User: How can an antibody grip a surface of anti-sigma factor antagonist that mixes greasy side chains with charged and polar ones, which are costly to take out of water?

The target is: MQATMQQDGSKAIIKLSGSFTFEVHREFKQVTNSALERNDITALEIDLGDVDYMDSAALGMLLLLNERSAGRKISLVNCKGTVRSVLDIANFSKIFEIH

The starting Fv is: VH: QVQLVQSGAEVKKPGSSVKVSCKASGGTFSIYSIHWVRQAPGQGLEWIGRIDLAFVTTNYNQKFKGRATITADKSTSTAYMELSSLRSEDTAVYYCARDTHESLFILQYWGQGTLVTVSS VL: QIQLTQSPSSLSASVGDRVTITCSASSSIFEIYWYQQKPGKAPKAWIYYTDYLQSGVPSRFSGSGSGTDYTLTISSLQPEDFATYYCQQESSYTSTFGGGTKVEIK

The two are predicted to dock like this:
Amino acid sequence: MQATMQQDGSKAIIKLSGSFTFEVHREFKQVTNSALERNDITALEIDLGDVDYMDSAALGMLLLLNERSAGRKISLVNCKGTVRSVLDIANFSKIFEIH
Amino acid sequence: QVQLVQSGAEVKKPGSSVKVSCKASGGTFSIYSIHWVRQAPGQGLEWIGRIDLAFVTTNYNQKFKGRATITADKSTSTAYMELSSLRSEDTAVYYCARDTHESLFILQYWGQGTLVTVSS
Amino acid sequence: QIQLTQSPSSLSASVGDRVTITCSASSSIFEIYWYQQKPGKAPKAWIYYTDYLQSGVPSRFSGSGSGTDYTLTISSLQPEDFATYYCQQESSYTSTFGGGTKVEIK
């Protein structure tokens, strides 16, 4: 998995590409912690548009991110295909904004 | 209140096969992983394998590759584990367990266990 | 496959004692999970993601560790903590359990 971070005002944009699976949870945690440690970040955006493989662990990683975010708004963007279907069935729109 | 209800105890002869069922209720079956774990009498837990129902993949402990087959029927919310070429050391309680997304890979829900006895 | 070695295999302690159980991995892992099992019962999820307590787990329990070395600690042992504790890891979509640590109360 490759992960990049950009900042747009008070929003951190984290773009993931490749496989979003349990084996990358350390890298995911490190990138997202870098965003959460910044005083000027009040929202996160996770871009899943270039994720070509995902397992159920990725759902857990997103939920743990929400717990660590301490009330910051988290958006999941560019969700498509099987990823979008699984997020809908899991009712993740109750927790995240999904675009 | 997720519940996992397993099929009843079985007595098998060496060389035969056993197929244990695990019926899930109280949640959405098709987006979780079902794991199979066994425990021989007086022994520790041994992981057999899993099926990820959301992304349709299976993975097995190397020890059981070629002997264990894990399947699921989404229409009945039932997972199955079949173990072939049974030996006396396969005598154990076989558990099914389900993870949860909230707790990342922890096996939060467990079936009641199915005793499989392999004897001549 | 990654092997998990738990230590000790059993221990006996008094109510109020601080108890520490270790779990050592044969190579570096990301996180550890802990289960409590009482005789004749299925295991119960206890600690996930190394140091997060499952709902309903008393705060006297804690987890820590990284790399190859992980611990479960009970700060003040209670009679209801008599059980066997198992560690578990997941990597490469596969899982292994430690051999268990039986905790007996004097």
């Amino acid at each position: 998995m490759q992960a990049t971070m950009q900042q747009d005002g008070s929003k951190a944009i984290i773009k993931l590409s490749g496989s979003f699976t349990f084996e990358v949870h350390r890298e995911f945690k490190q990138v997202t912690n870098s965003a959460l440690e910044r005083n000027d970040i009040t929202a996160l955006e996770i871009d899943l548009g270039d994720v070509d493989y995902m397992d159920s662990a990725a759902l857990g990683m997103l939920l743990l991110l929400n717990e660590r975010s301490a009330g910051r708004k988290i958006s999941l963007v560019n969700c498509k295909g099987t990823v979008r279907s699984v997020l809908d069935i899991a009712n993740f729109s109750k927790i995240f904004e999904i675009h | 209140q997720v519940q996992l209800v397993q099929s009843g105890a079985e007595v098998k002869k060496p060389g035969s096969s056993v197929k244990v069922s695990c019926k899930a209720s109280g949640g959405t079956f098709s987006i979780y992983s079902i794991h199979w774990v066994r425990q021989a009498p007086g022994q520790g837990l041994e992981w057999i394998g899993r099926i990820d129902l959301a992304f349709v993949t299976t993975n097995y402990n190397q020890k059981f590759k070629g002997r264990a087959t894990i399947t699921a029927d989404k229409s009945t919310s039932t997972a199955y584990m079949e173990l072939s070429s049974l030996r006396s050391e396969d005598t154990a309680v076989y558990y099914c367990a389900r993870d949860t997304h909230e707790s990342l890979f922890i096996l939060q829900y467990w079936g009641q266990g199915t005793l499989v006895t392999v004897s001549s | 496959q990654i092997q998990l070695t738990q230590s000790p295999s059993s221990l006996s302690a008094s109510v109020g004692d601080r108890v520490t159980i270790t779990c050592s991995a044969s190579s570096s892992i990301f996180e550890i999970y802990w289960y409590q099992q009482k005789p004749g019962k299925a295991p119960k999820a206890w600690i996930y993601y190394t140091d997060y307590l499952q709902s309903g787990v008393p705060s006297r329990f804690s987890g820590s560790g990284s790399g190859t070395d992980y611990t479960l600690t009970i700060s003040s042992l209670q009679p209801e903590d008599f059980a066997t504790y198992y560690c578990q890891q997941e990597s490469s979509y596969t899982s292994t359990f430690g051999g268990g640590t039986k905790v007996e109360i004097k």

Model: It has to balance burial against polar partnerships. Structures and outcomes here are model predictions, so experiments might differ. Numbering runs sequentially along each chain, and the template is the best design so far.

User: The first round puts arginine in place of light Ser92. Is that a predicted help, a hindrance, or neither?

Model: The starting design cannot be placed reliably on the target, so the serine's contacts are unknown. The substitution is a predicted hindrance, and the placement stays too uncertain to explain why.

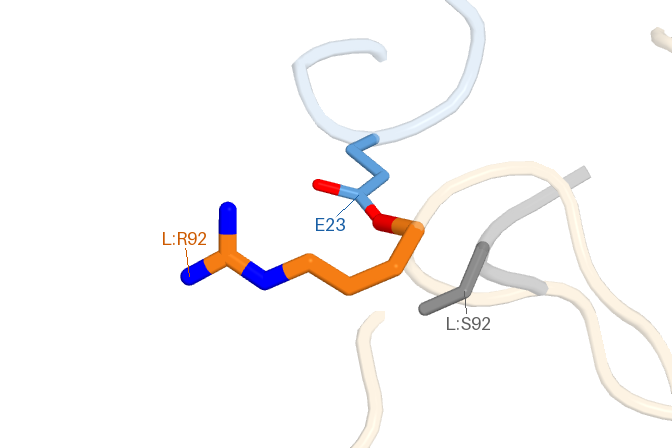
Arginine in place of light Ser92 is shown with target Glu23, with the old side chain gray, the new one orange and the target blue. Dashes in these pictures mark polar contacts in a single prediction; the text counts only contacts that most of the models share.

User: With serine in place of light Phe30, whose contacts are also unknown, is binding expected to be poorer?

Model: Yes, poorer in the prediction. Again there is no trustworthy arrangement to interpret, and the start remains the template.

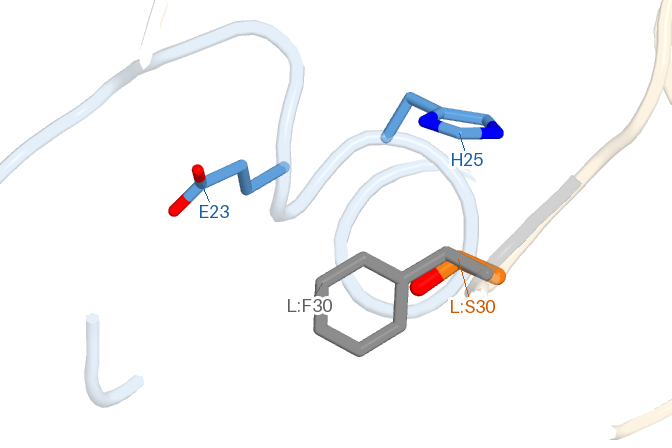
Serine in place of light Phe30 is shown with target Glu23 and His25, the old binder overlaid on the new pose.

User: Would proline in place of heavy Glu102, in CDR-H3 and likewise without known contacts, make a stronger or weaker candidate?

Model: Far stronger, the prediction suggests, and it becomes the template. The antibody now settles with the proline against target Ser56, Leu59, Gly60 and Leu63. A compact nonpolar ring probably suits this uncharged helical patch better than a carboxylate, and may also stiffen the loop.

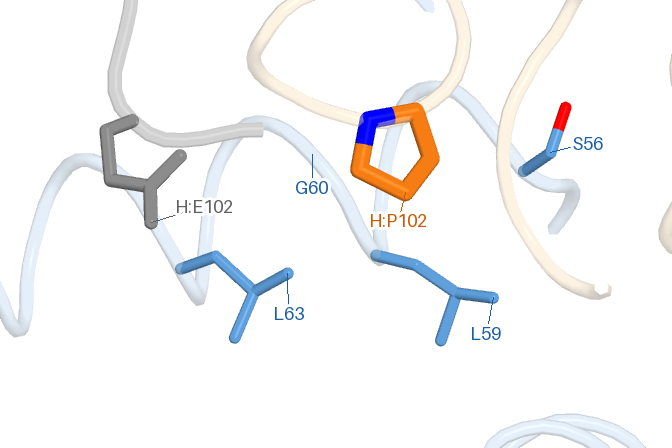
Proline in place of heavy Glu102 is shown with target Ser56, Leu59, Gly60 and Leu63, the old binder overlaid on the new pose.

User: Heavy Phe55, in CDR-H2, rests on target Ser56 and Val86. Does threonine in its place make a weaker or stronger partner?

Model: Weaker, as modelled. Threonine keeps no lasting contact, probably because it is too short to reach.

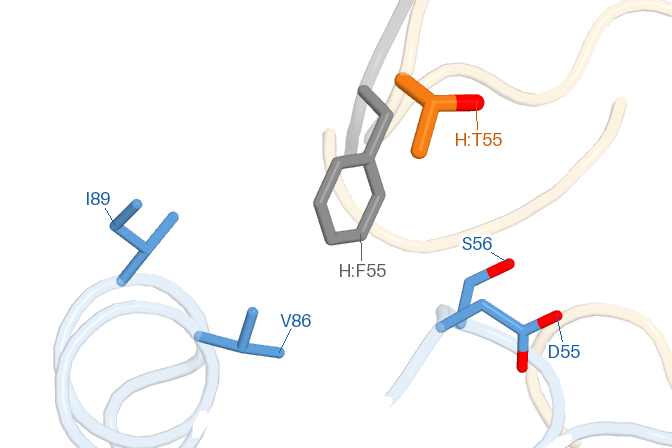
Threonine in place of heavy Phe55 is shown with target Asp55, Ser56, Val86 and Ile89.

User: Heavy Leu104 nestles against target Phe22, Gly60, Met61 and Leu64. With asparagine in its place, is binding tighter or looser?

Model: Far looser, by prediction. Asparagine holds none of those contacts. Light Phe30 also leaves target His25, and light Glu31 loses its salt bridge to target Lys29. Although similar in size, a polar amide is likely a poor match for this greasy patch.

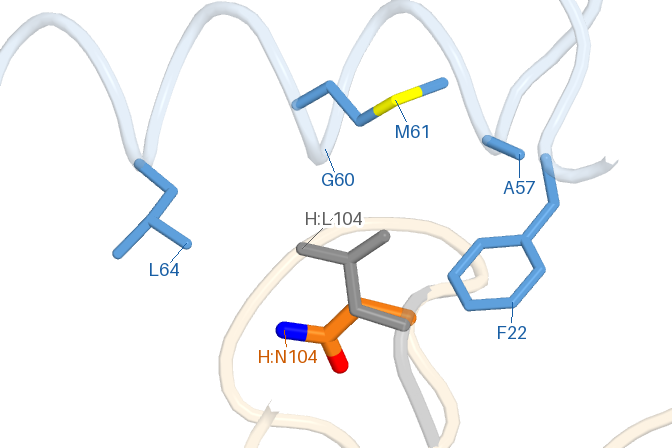
Asparagine in place of heavy Leu104 is shown with target Phe22, Gly60, Met61 and Leu64.

User: Light Phe30 touches target Glu23 and His25, and its backbone hydrogen-bonds to target Arg26. Tell me plainly whether histidine in its place helps or harms.

Model: Neither, really, in the prediction, so the template stands. Histidine retains only the His25 contact. Given serine's earlier result, a flat ring may be what counts.

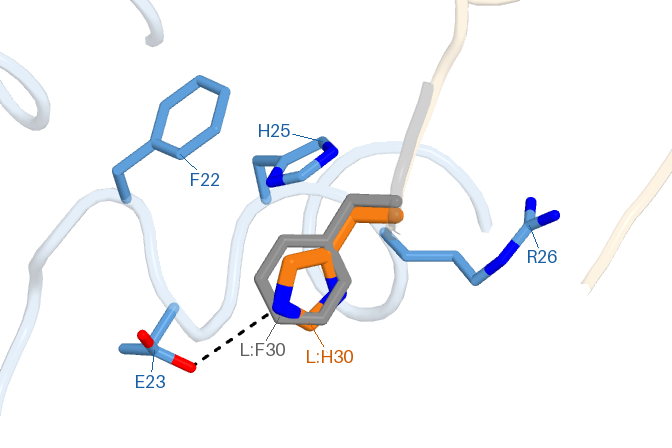
Histidine in place of light Phe30 is shown with target Glu23, His25 and Arg26.

User: Heavy His101 lies on target Gly60, Leu63 and Leu64 and hydrogen-bonds to target Glu67. What is your verdict on glutamate in its place?

Model: A large predicted hindrance. The packing survives, but a negative charge now sits near Glu67, so repulsion probably replaces the hydrogen bond.

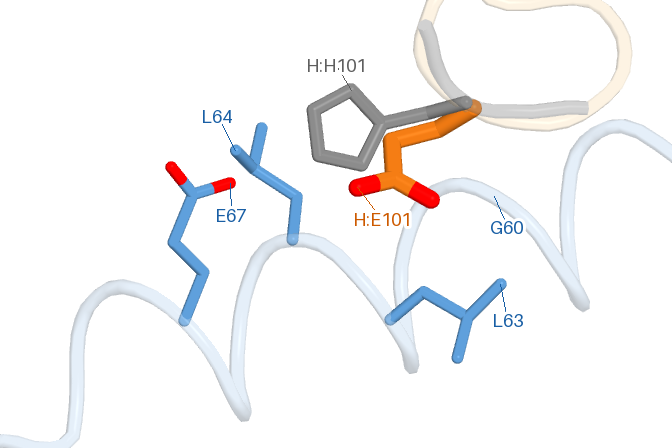
Glutamate in place of heavy His101 is shown with target Gly60, Leu63, Leu64 and Glu67.

User: Light Tyr48, in the framework, touches target Leu64. With phenylalanine in its place, does the antibody bind less well?

Model: No, about as well, as computed. The ring still meets Leu64, suggesting the hydroxyl adds little. The template keeps tyrosine.

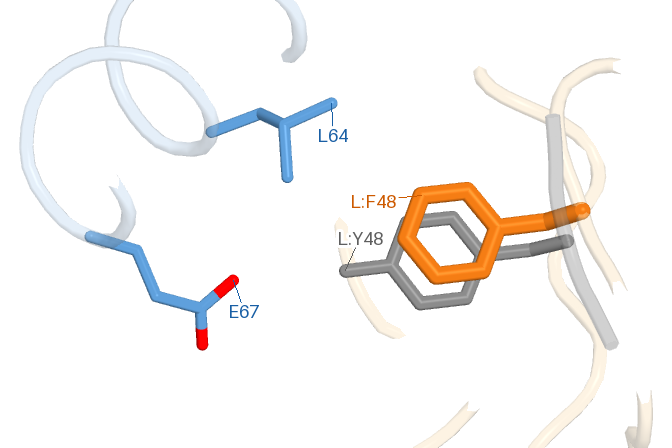
Phenylalanine in place of light Tyr48 is shown with target Leu64 and Glu67.

User: Would aspartate in place of light Glu90, with threonine in place of light Tyr93, make a stronger or weaker candidate?

Model: Both original residues touch target Phe22. The tyrosine also meets target Ala57 and hydrogen-bonds to target Asp55 and the Phe22 backbone. The variant is predicted to be far weaker. Aspartate only grazes Phe22 and threonine makes no consistent contact, though heavy Phe105 now reaches Phe22. Losing the tyrosine's network is a plausible cause, but the substitutions cannot be separated.

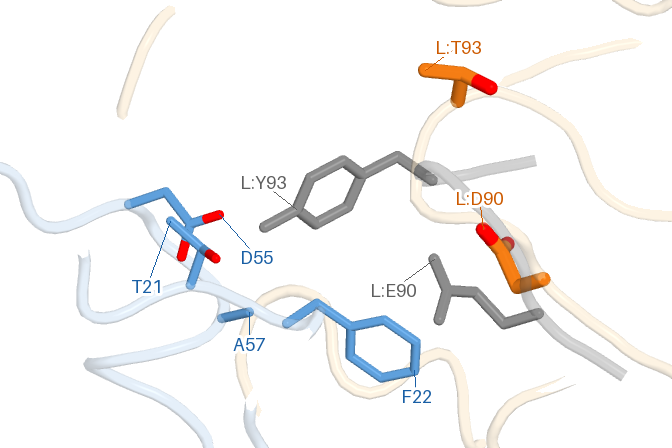
Threonine in place of light Tyr93 and aspartate in place of light Glu90 are shown with target Phe22, Asp55 and Ala57.

User: Heavy Ala54 hardly reaches target Ile89. Does leucine in its place make a weaker or stronger partner?

Model: Stronger, it appears from the model, and it joins the template. Leucine presses against Ile89, and the added nonpolar contact presumably outweighs a lost hydrogen bond between heavy Ser103 and target Ser56.

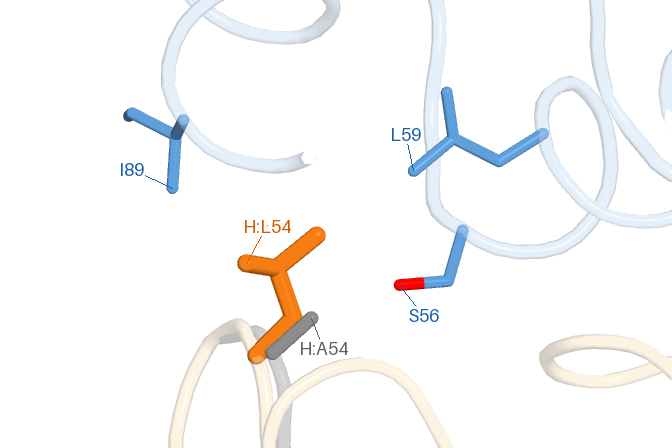
Leucine in place of heavy Ala54 is shown with target Ser56, Leu59 and Ile89.

User: Heavy Ile31 touches target Ala90, and heavy Ser103 touches target Ser56 and Ala57. With histidine in place of Ile31 and isoleucine in place of Ser103, is binding tighter or looser?

Model: Far looser, by prediction, and the antibody no longer docks reliably. Isoleucine might crowd the helix, or histidine might suit Ala90 poorly, but no contacts are available to decide.

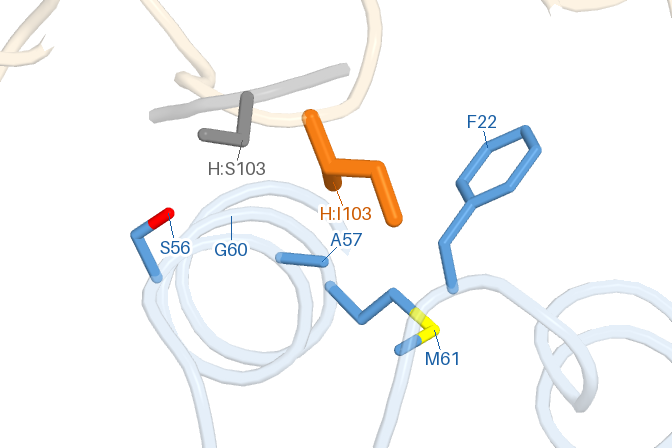
Isoleucine in place of heavy Ser103 is shown with target Phe22, Ser56, Ala57, Gly60 and Met61.

User: Heavy Asp52 hydrogen-bonds to target Ser56. Does lysine in its place help or harm?

Model: It harms predicted binding greatly, leaving no dependable placement. A long, positive side chain probably cannot stand in for a short hydrogen-bond acceptor.

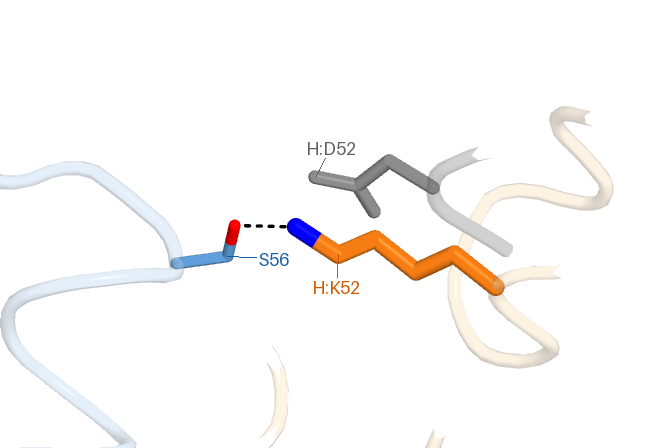
Lysine in place of heavy Asp52 is shown with target Ser56.

User: What is your verdict on arginine in place of heavy Phe55, with histidine in place of light Tyr33?

Model: The phenylalanine now covers target Asp55, Ser56 and Val86, while the tyrosine brushes target Phe22. The pair is predicted to be neither help nor hindrance, and is not kept. Histidine makes no regular contact, but arginine lies against target Tyr53, hydrogen-bonding to it and to the target Met54 backbone. Elsewhere the heavy chain gains contacts as the light chain loses some. Unlike threonine, arginine may be long enough to find compensating partners.

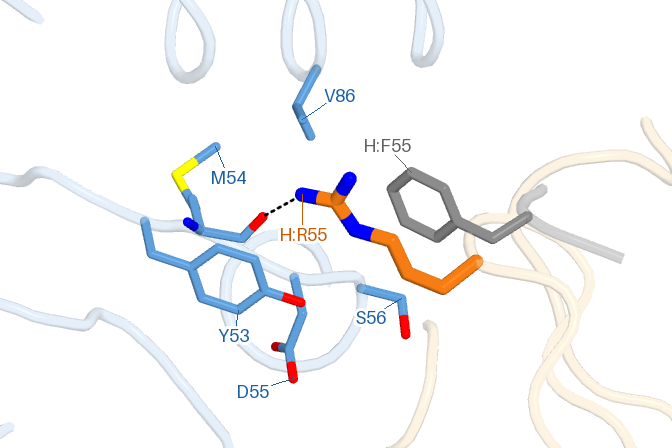
Arginine in place of heavy Phe55 is shown with target Tyr53, Met54, Asp55, Ser56 and Val86.

User: With phenylalanine in place of light Tyr33 and glutamate in place of light Tyr52, does the antibody bind less well?

Model: Tyr33 skims target Phe22, while Tyr52 rests on target Lys29 and Arg68 and hydrogen-bonds to target Asn33. Expected binding is about the same, so the template stays. Phenylalanine still skims Phe22, and glutamate forms salt bridges with Lys29 and Arg68. These gains may be offset by losses, including the bonds from light Glu31 and Tyr49 to Lys29.

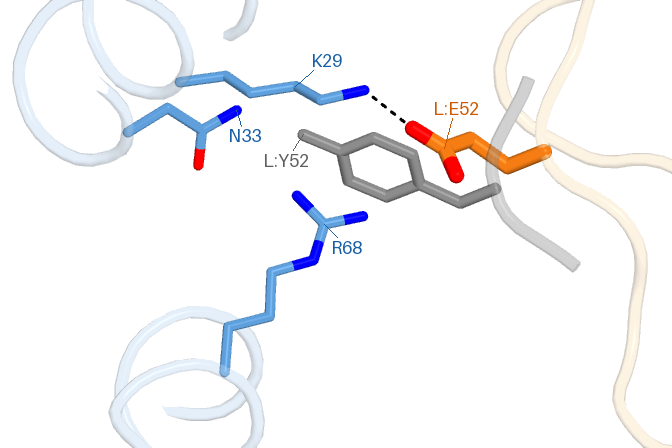
Glutamate in place of light Tyr52 is shown with target Lys29, Asn33 and Arg68.

User: With heavy Leu54 present, heavy His101 has the same contacts as before. Would glutamate in its place now make a stronger or weaker candidate?

Model: Weaker, the prediction suggests. Glutamate touches target Gly60 and Leu63, loses Leu64, and again sits near target Glu67, pointing to the same repulsion.

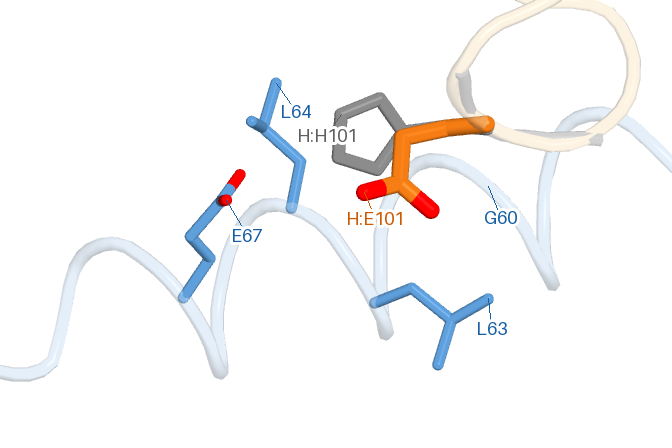
Glutamate in place of heavy His101 is shown with target Gly60, Leu63, Leu64 and Glu67.

User: Does alanine in place of light Tyr52, with glutamine in place of light Glu90, make a weaker or stronger partner?

Model: The tyrosine engages target Lys29, Asn33 and Arg68, and the glutamate touches target Phe22. The variant is modelled as stronger and becomes the template. Alanine only grazes Arg68, while glutamine stays on Phe22. Heavy Ser103 regains its bond to target Ser56, heavy Leu104 reaches target His25, and light Phe30 meets Lys29. Light Phe30 and Glu31 lose their hydrogen bonds to target Arg26 and His25, respectively. A neutral amide may be easier to bury, or alanine may let the loops settle, but neither earns the credit alone.

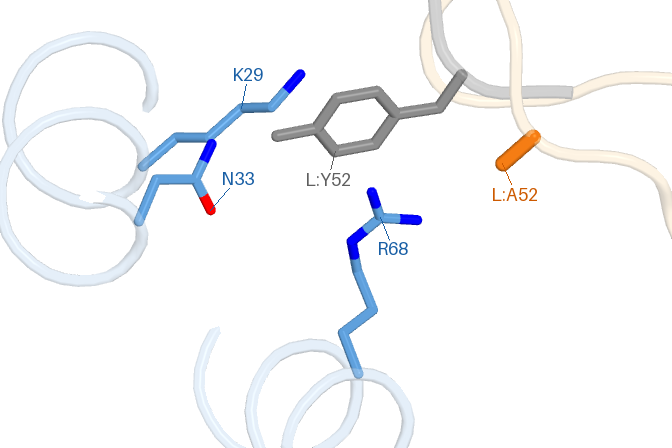
Alanine in place of light Tyr52 is shown with target Lys29, Asn33 and Arg68.

User: Which design is best overall?

Model: This template, carrying heavy Leu54 and Pro102 with light Ala52 and Gln90. It is predicted to bind far better than the start, with a confidently modelled interface.

Its sequence is: VH: QVQLVQSGAEVKKPGSSVKVSCKASGGTFSIYSIHWVRQAPGQGLEWIGRIDLLFVTTNYNQKFKGRATITADKSTSTAYMELSSLRSEDTAVYYCARDTHPSLFILQYWGQGTLVTVSS VL: QIQLTQSPSSLSASVGDRVTITCSASSSIFEIYWYQQKPGKAPKAWIYYTDALQSGVPSRFSGSGSGTDYTLTISSLQPEDFATYYCQQQSSYTSTFGGGTKVEIK

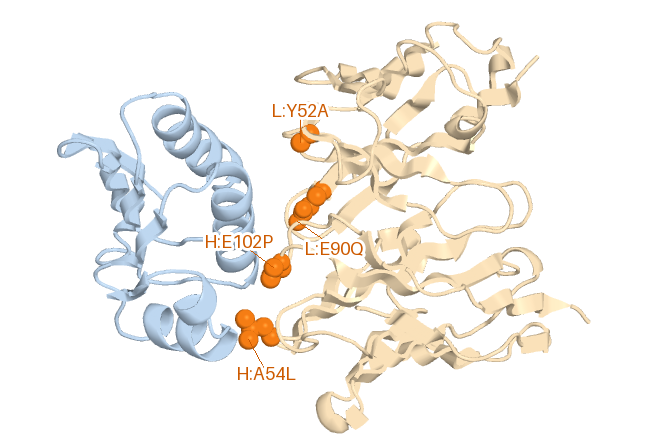
The final complex shows the target in pale blue and the binder in pale orange, with side chains that differ from the start as orange spheres.

User: What does this target want from a binder?

Model: The predictions favor a nonpolar center, with heavy Pro102 and Leu104 against the target helix around Gly60. Around it they favor matched hydrogen bonds: heavy Asp52 and Ser103 to target Ser56, heavy His101 to target Glu67, and light Tyr93 to target Asp55 and the Phe22 backbone. At the edges they favor leucine over alanine at heavy 54, a large side chain at heavy 55, and probably a ring at light 30.

They disfavor glutamate at heavy 101 or 102, a polar amide at heavy 104, and lysine at heavy 52. Paired substitutions suggest, less certainly, keeping heavy 103 small, light 93 aromatic and light 90 neutral. Light 52 needs no ring, and new salt bridges there bring no evident predicted gain.